Side-chain replacements in a nanobody against a Microbulbifer SnoaL-like protein

The target, a SnoaL-like domain-containing protein from Microbulbifer: MSAASSAKESEFDAEKFANEYFQAFVATQTPDAKPEDIENYLSLLKDDVGSQHIPFDTDDSRKPDGKARMRKGMTYYLGSHDKYKAELLDVVTFGKNGMAIRYAQEASGFHPDSGKYNSYSNQLLVVLEVEEGKVGVIRIYNVQ

The starting nanobody (VHH): EVQLVESGGGLVQAGGSLRLSCVASGIILSRRVMAWYRQPPGNERDWVATIFKDSTAYADSVKGRFTVSRDNAKNTLYLQMNSLEPEDTATYYCWDERKEIWGQGTLVTVSS

This is the structural model for those sequences.
């Protein structure tokens, strides 16, 4: 009786944050994405956020300019998709501070510099470490 | 061949206003994601504002006081700065997010 009640309360808070994170991220990827969508997503992150994207970039070091670097990277691609669709597949939480989000995406668009048209479809596993209600580390695993 | 030239900086008393301009050549500003950054003396460059199409975003420290806009006929980006504070003292830069090109900067000094 009491154990079930405790688990439910803990799961509620972490699961809510995971969904907010996912929706905020998706908003930055749509054809109609705006600069404020990027800022809204970034508001969920610590200023020194570390990020890695396996197998492309394995360095998840926290640095004072972590969020600023993410702003530049995301802004570079702003509005580049002409189609974007994402589906949240799973959310798994561990403790108060950890969560894993698995989602599928289908996207197409023009590369901002070259203008080449590309399409892709893949799943991602994203592991988040949260500190004081904001994400400190993001780990992304990209599979075909 | 792409150039961004900032102007309009100067000395202004706290509470005052200034409008900065960034004239672009070699690109069409209306199609670009453009930004203003500022570099306070002895510090790193900080993001100030971004404009893409009709949408804008601002750093918290300037929201409500600064407005970014552009004049497509003149291929010119503007930063209207109101209610200036000494902490706004910096060299202000125009930035093209996709070409990763800076202008030369224009110095703003806000005296108390």
């Amino acid at each position: 009786m009491s154990a079930a009640s405790s688990a439910k309360e803990s799961e509620f808070d972490a699961e809510k944050f995971a969904n907010e994170y996912f929706q905020a991220f998706v908003a930055t990827q749509t054809p109609d994405a705006k600069p404020e969508d990027i800022e809204n997503y970034l508001s969920l992150l610590k200023d020194d956020v570390g990020s890695q994207h396996i197998p492309f970039d394995t360095d998840d070091s926290r640095k004072p300019d972590g969020k600023a670097r993410m702003r530049k990277g995301m802004t570079y691609y702003l509005g580049s998709h002409d189609k974007y669709k994402a589906e949240l597949l799973d959310v798994v939480t561990f403790g108060k501070n950890g969560m894993a989000i698995r989602y599928a995406q289908e996207a197409s668009g023009f590369h901002p510099d070259s203008g080449k048209y590309n399409s892709y479809s893949n799943q991602l596993l994203v592991v988040l470490e949260v500190e004081e209600g904001k994400v400190g580390v993001i780990r992304i695993y990209n599979v075909q | 061949e792409v150039q961004l030239v900032e102007s309009g900086g100067g000395l202004v008393q706290a509470g005052g206003s200034l409008r900065l301009s960034c004239v672009a050549s070699g690109i069409i500003l209306s199609r670009r994601v453009m930004a203003w950054y500022r570099q306070p003396p002895g510090n790193e460059r900080d993001w100030v504002a971004t404009i893409f199409k009709d949408s804008t975003a601002y750093a918290d420290s300037v929201k409500g006081r600064f407005t970014v806009s552009r004049d497509n006929a003149k291929n010119t980006l503007y930063l209207q700065m109101n209610s200036l504070e000494p902490e706004d003292t910096a060299t202000y830069y125009c930035w093209d997010e996709r070409k990763e090109i800076w202008g030369q900067g224009t110095l703003v000094t806000v005296s108390s």

The site was mostly helical, with target Pro35, Glu36 and Glu39 in one stretch and Arg71, Lys72, Thr75 and Tyr76 in another. Target loops added Ala33, Lys34, Leu78, Gly79 and Pro112. Residues are numbered sequentially along each chain, not by an antibody scheme.

Every structure and outcome described here was computed, and none was measured. Each step made one replacement in the baseline, the best design up to that point, and was judged against it.

1. Arg98Lys, in CDR3, sharply decreased predicted affinity. The arginine had hydrogen-bonded to the backbone of target Tyr76 and Leu78 while lying against Tyr76 and Pro112. With lysine, the nanobody could not be placed reliably. Since the charge was preserved, the loss may reflect the reach and flat shape of arginine's guanidinium group.

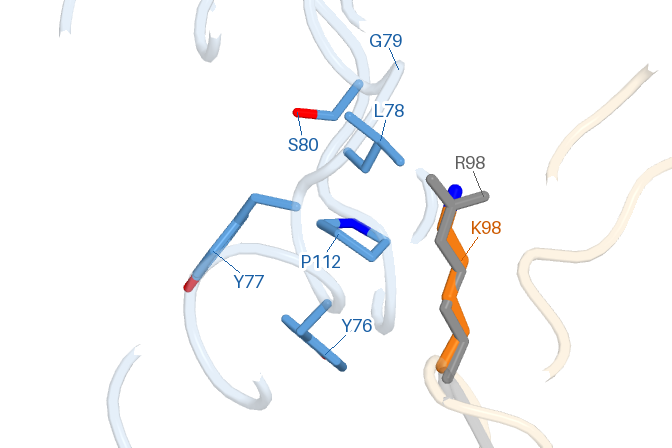
Arg98Lys near target Tyr76, Leu78 and Pro112, with the old side chain in gray, the new one in orange and target residues in blue. Here and below, any dashes link polar atoms that lie close in one sampled model; the text counts only contacts that most of the models share.

2. Thr50Met, in CDR2, ranked far lower than the baseline. Threonine had rested against target Pro35, whereas the variant had no dependable binding geometry. A long methionine may be hard to fit where a short, branched side chain meets the rigid proline ring.

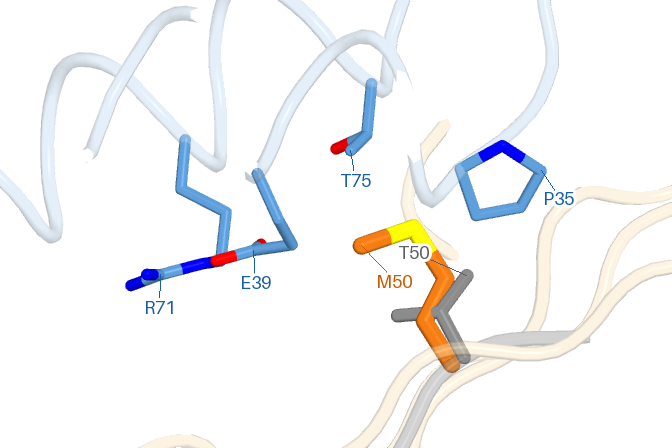
Thr50Met with target Pro35, Glu39, Arg71 and Thr75.

3. Ser55Gln, also in CDR2, was predicted to be very harmful. Serine had sat against target Lys34, and with glutamine the arrangement of the complex became uncertain. Both side chains are polar and neutral, so the added length was a plausible cause.

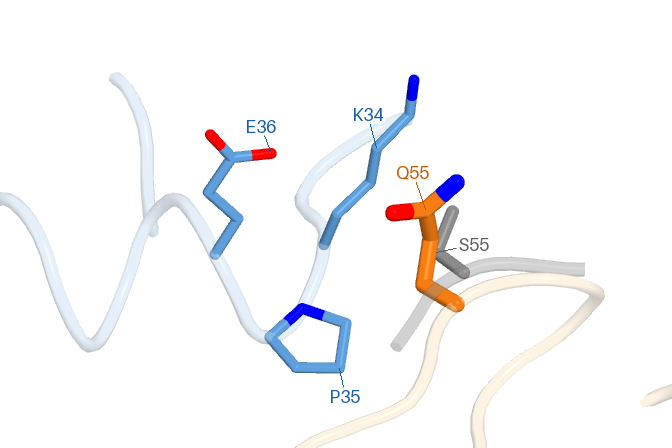
Ser55Gln beside target Lys34, Pro35 and Glu36.

4. With Ser55Leu, predicted affinity was much lower. The serine contact with target Lys34 again gave way to an unreliable placement. A polar and a hydrophobic replacement had now fared alike, suggesting that this position needed a small residue, either for clearance or for the shape of the CDR2 turn.

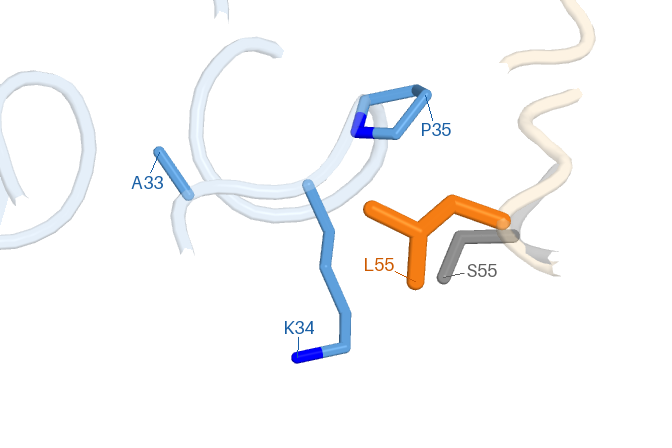
Ser55Leu superimposed on the earlier design's pose, with target Ala33, Lys34 and Pro35.

5. Arg32Ser, in CDR1, ranked higher and became the baseline. Neither residue kept up a contact with the target. Elsewhere, the nanobody's framework Trp102 came to lie against target Lys72, and its Lys99 lost a salt bridge to target Asp113. The effect may have been indirect, since these contacts do not clearly explain the gain.

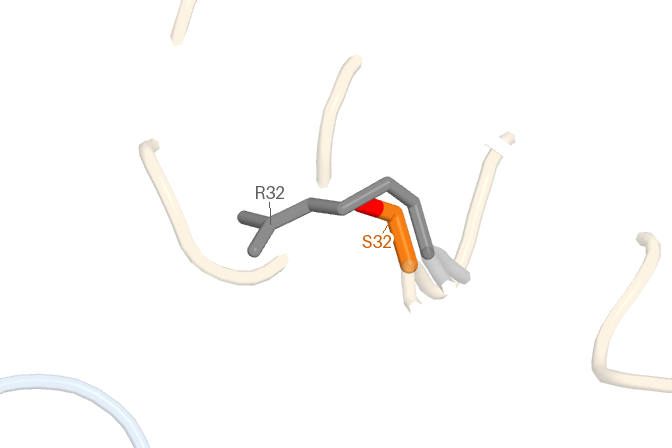
Arg32Ser, with no target residue near enough to be drawn.

6. Arg98Ile ranked far worse than the new baseline. There, arginine hydrogen-bonded to the backbone of target Leu78 and leaned on Pro112, but the isoleucine variant yielded no trustworthy complex. Isoleucine is shorter and has no side-chain donor, so it probably could neither make that bond nor cover the same surface.

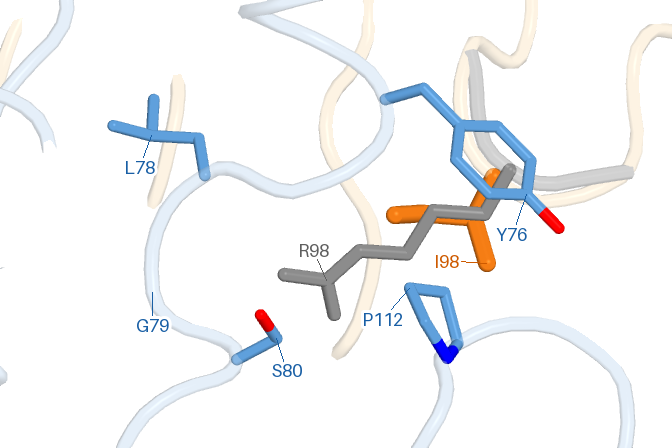
Arg98Ile overlaid on the earlier design's pose, near target Tyr76, Leu78 and Pro112.

7. Glu97Tyr, in CDR3, greatly increased predicted affinity and was carried forward with Ser32. Glutamate had touched only target Thr75, while tyrosine kept that contact and also lay against Lys72. An aromatic ring offers a broad face to a lysine's methylene chain and a threonine's methyl group. That probably suited the patch better than a carboxylate, which is costly to shield from water and had formed no salt bridge here.

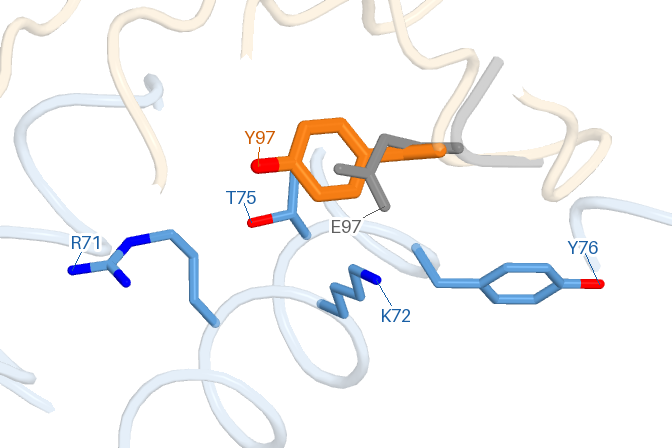
Glu97Tyr with target Arg71, Lys72, Thr75 and Tyr76.

8. For Phe52Gly, in CDR2, predicted affinity was far lower. The phenyl ring had covered target Pro35, Leu78 and Gly79, whereas glycine only grazed Pro35. Removing the side chain presumably uncovered a nonpolar patch between helix and loop, and it may also have loosened CDR2.

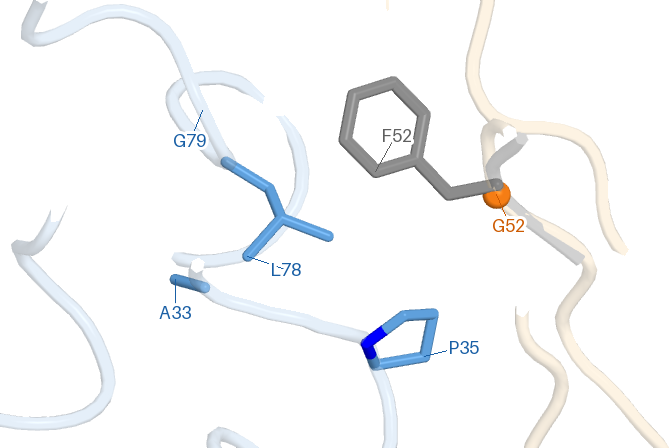
Phe52Gly near target Ala33, Pro35, Leu78 and Gly79.

9. Thr50Ala ranked lower. Alanine scarcely reached target Pro35, against which threonine had been seated. Taken with the methionine in step 2, this suggested a narrow preference for size: enough side chain to meet the proline without crowding it.

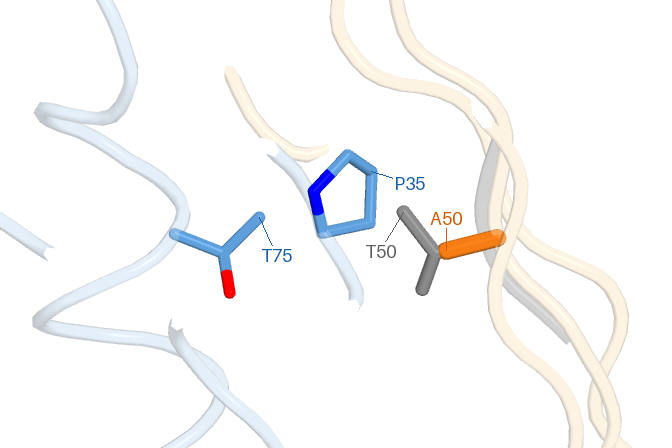
Thr50Ala with target Pro35 and Thr75.

10. Phe52Tyr was predicted to be harmless, though no real improvement, and phenylalanine stayed. Tyrosine covered target Pro35, Leu78 and Gly79 just as phenylalanine had. The ring seemed to be what mattered, with the hydroxyl tolerated but adding little.

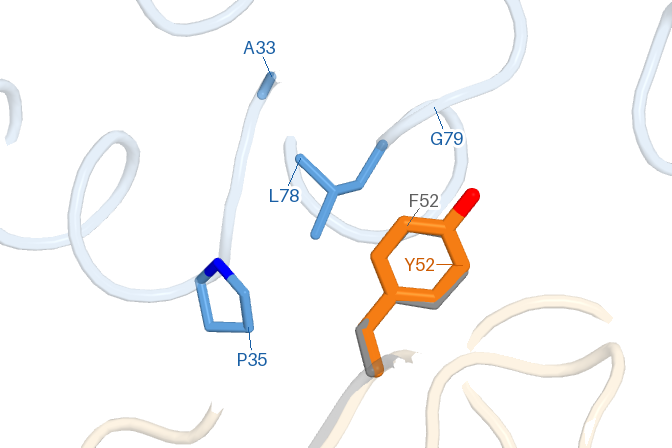
Phe52Tyr beside target Ala33, Pro35, Leu78 and Gly79.

11. Arg98Trp decreased predicted affinity. Tryptophan remained against target Pro112 but lacked arginine's hydrogen bond to the Leu78 backbone, so a large, flat side chain may have supplied part of what arginine did. The penalty was milder than for lysine or isoleucine, but those had been tried before Tyr97 was present, which prevents a direct comparison.

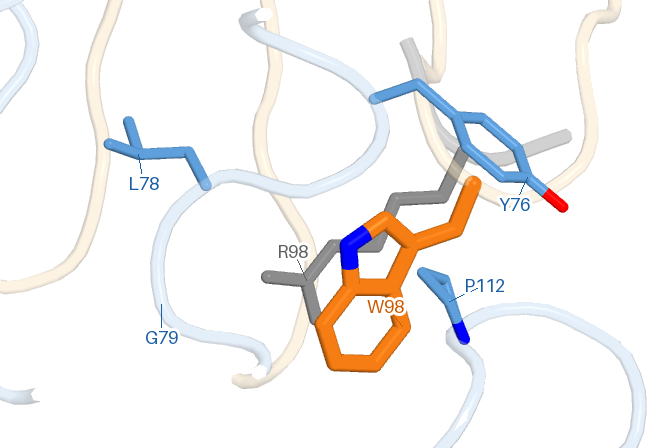
Arg98Trp with target Tyr76, Leu78, Gly79 and Pro112.

12. Glu100Met, in CDR3, ranked about level with the baseline and was not kept. Glutamate had lain against target Tyr76, which methionine only brushed. Losing the charge and much of the contact made little difference, implying that neither contributed much.

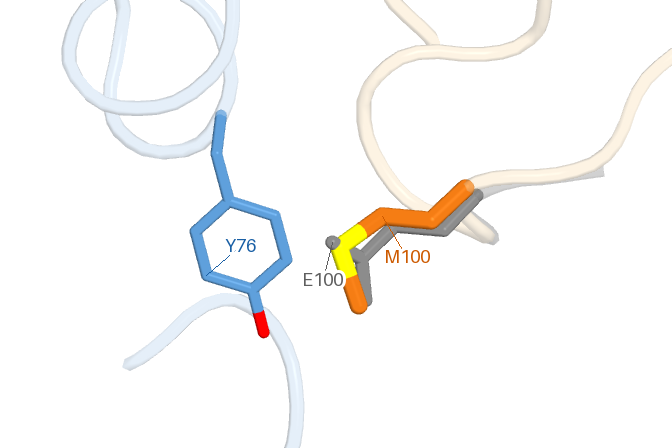
Glu100Met near target Tyr76.

13. Tyr97Arg ranked much lower. Tyrosine had covered target Lys72 and Thr75, but arginine reached instead to Tyr76 and Pro112 and hydrogen-bonded to the backbone of Tyr76 and Leu78. The nanobody's Arg98 lost its own bond to that Leu78 backbone. Nanobody Trp95 also shifted from target Lys72 to Thr75, and nanobody Glu100 left target Tyr76 for a salt bridge with Lys72. The new arginine appeared to compete for its neighbor's site, rearranging CDR3 at a cost that the new polar contacts did not repay.

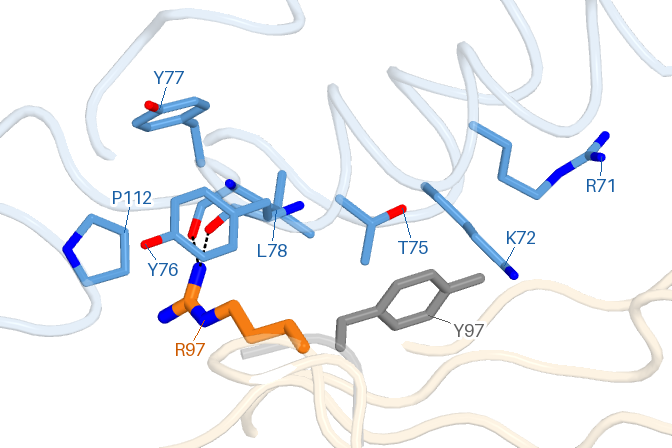
Tyr97Arg among target Lys72, Thr75, Tyr76, Leu78 and Pro112.

14. Glu100Leu left predicted affinity essentially unchanged, and the baseline stood. Leucine rested on target Tyr76, as glutamate had. With an acidic residue and two hydrophobic ones ranking alike, this position looked permissive.

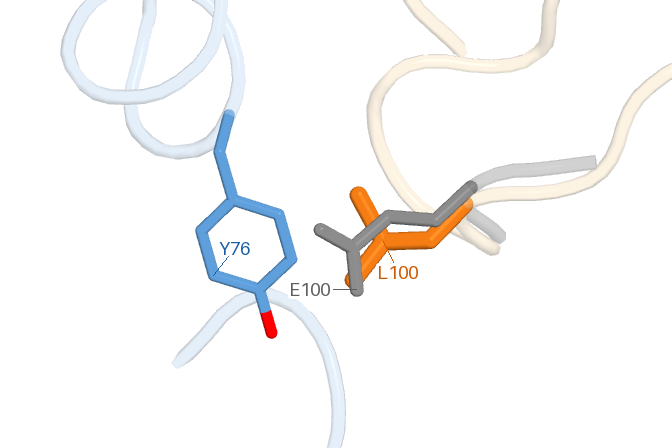
Glu100Leu beside target Tyr76.

15. Tyr97Phe ranked about the same, so tyrosine was retained. Phenylalanine preserved the contacts with target Lys72 and Thr75. This supported the view that the gain in step 7 came from the aromatic ring and did not need the hydroxyl.

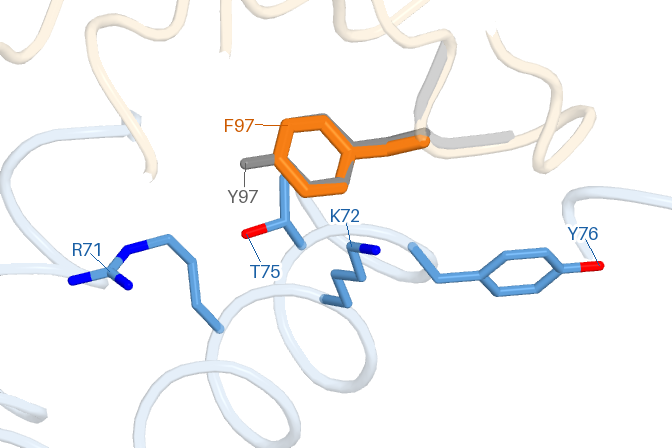
Tyr97Phe with target Arg71, Lys72, Thr75 and Tyr76.

16. Trp95Glu, in CDR3, was predicted to be strongly harmful. Tryptophan had lain along target Lys72, and glutamate formed a salt bridge with it instead. Nanobody Tyr37 and Trp102 both lost contact with that lysine, while target Tyr76 lost nanobody Glu100 and gained Arg98. The likely reading is that an ion pair could not substitute for the cluster of aromatic rings around the lysine.

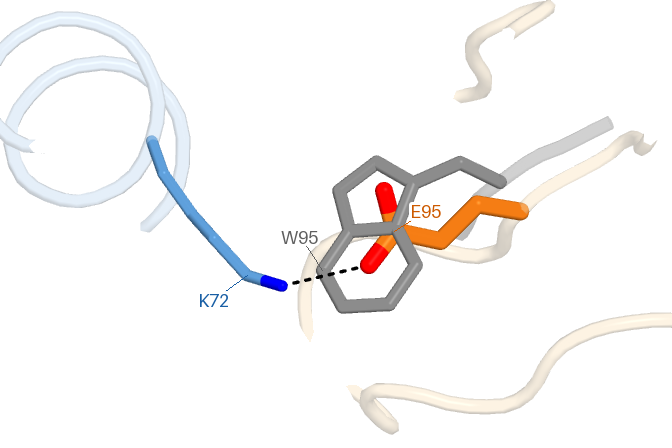
Trp95Glu next to target Lys72.

The best design was Arg32Ser/Glu97Tyr, reached in step 7. It ranked far higher than the starting nanobody, and its interface was predicted with confidence.

Its sequence: EVQLVESGGGLVQAGGSLRLSCVASGIILSRSVMAWYRQPPGNERDWVATIFKDSTAYADSVKGRFTVSRDNAKNTLYLQMNSLEPEDTATYYCWDYRKEIWGQGTLVTVSS

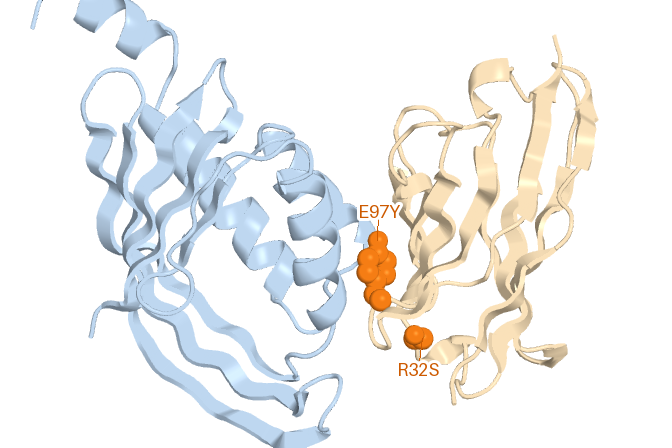
The whole final complex, with the target in pale blue, the nanobody in pale orange and the Arg32Ser/Glu97Tyr side chains as orange spheres.

Above all, the predictions favored aromatic packing around target Lys72 and Thr75. Nanobody Tyr37, Trp95, Tyr97 and Trp102 all met the lysine, and either tyrosine or phenylalanine served at 97. Despite the lysine's positive charge, glutamate at 95 or 97 ranked far below a ring, as did arginine at 97. At nanobody position 98, arginine was preferred to every alternative tried, probably because it both reached the backbone of target Leu78 and lay against Pro112.

Around target Pro35, the predictions favored a close fit from CDR2: a phenylalanine or tyrosine ring at 52, a compact threonine at 50, and a small serine at 55 beside target Lys34. Nanobody Val33, Trp47 and Ala57 also lined the interface but, like Tyr37 and Trp102, were never varied. Serine was preferred to arginine at 32 without any lasting target contact, and position 100 tolerated methionine or leucine. For high predicted affinity, the changes to avoid were lengthening 50 or 55, trimming 50 or 52, giving up Arg98, and trading the rings at 95 and 97 for charges.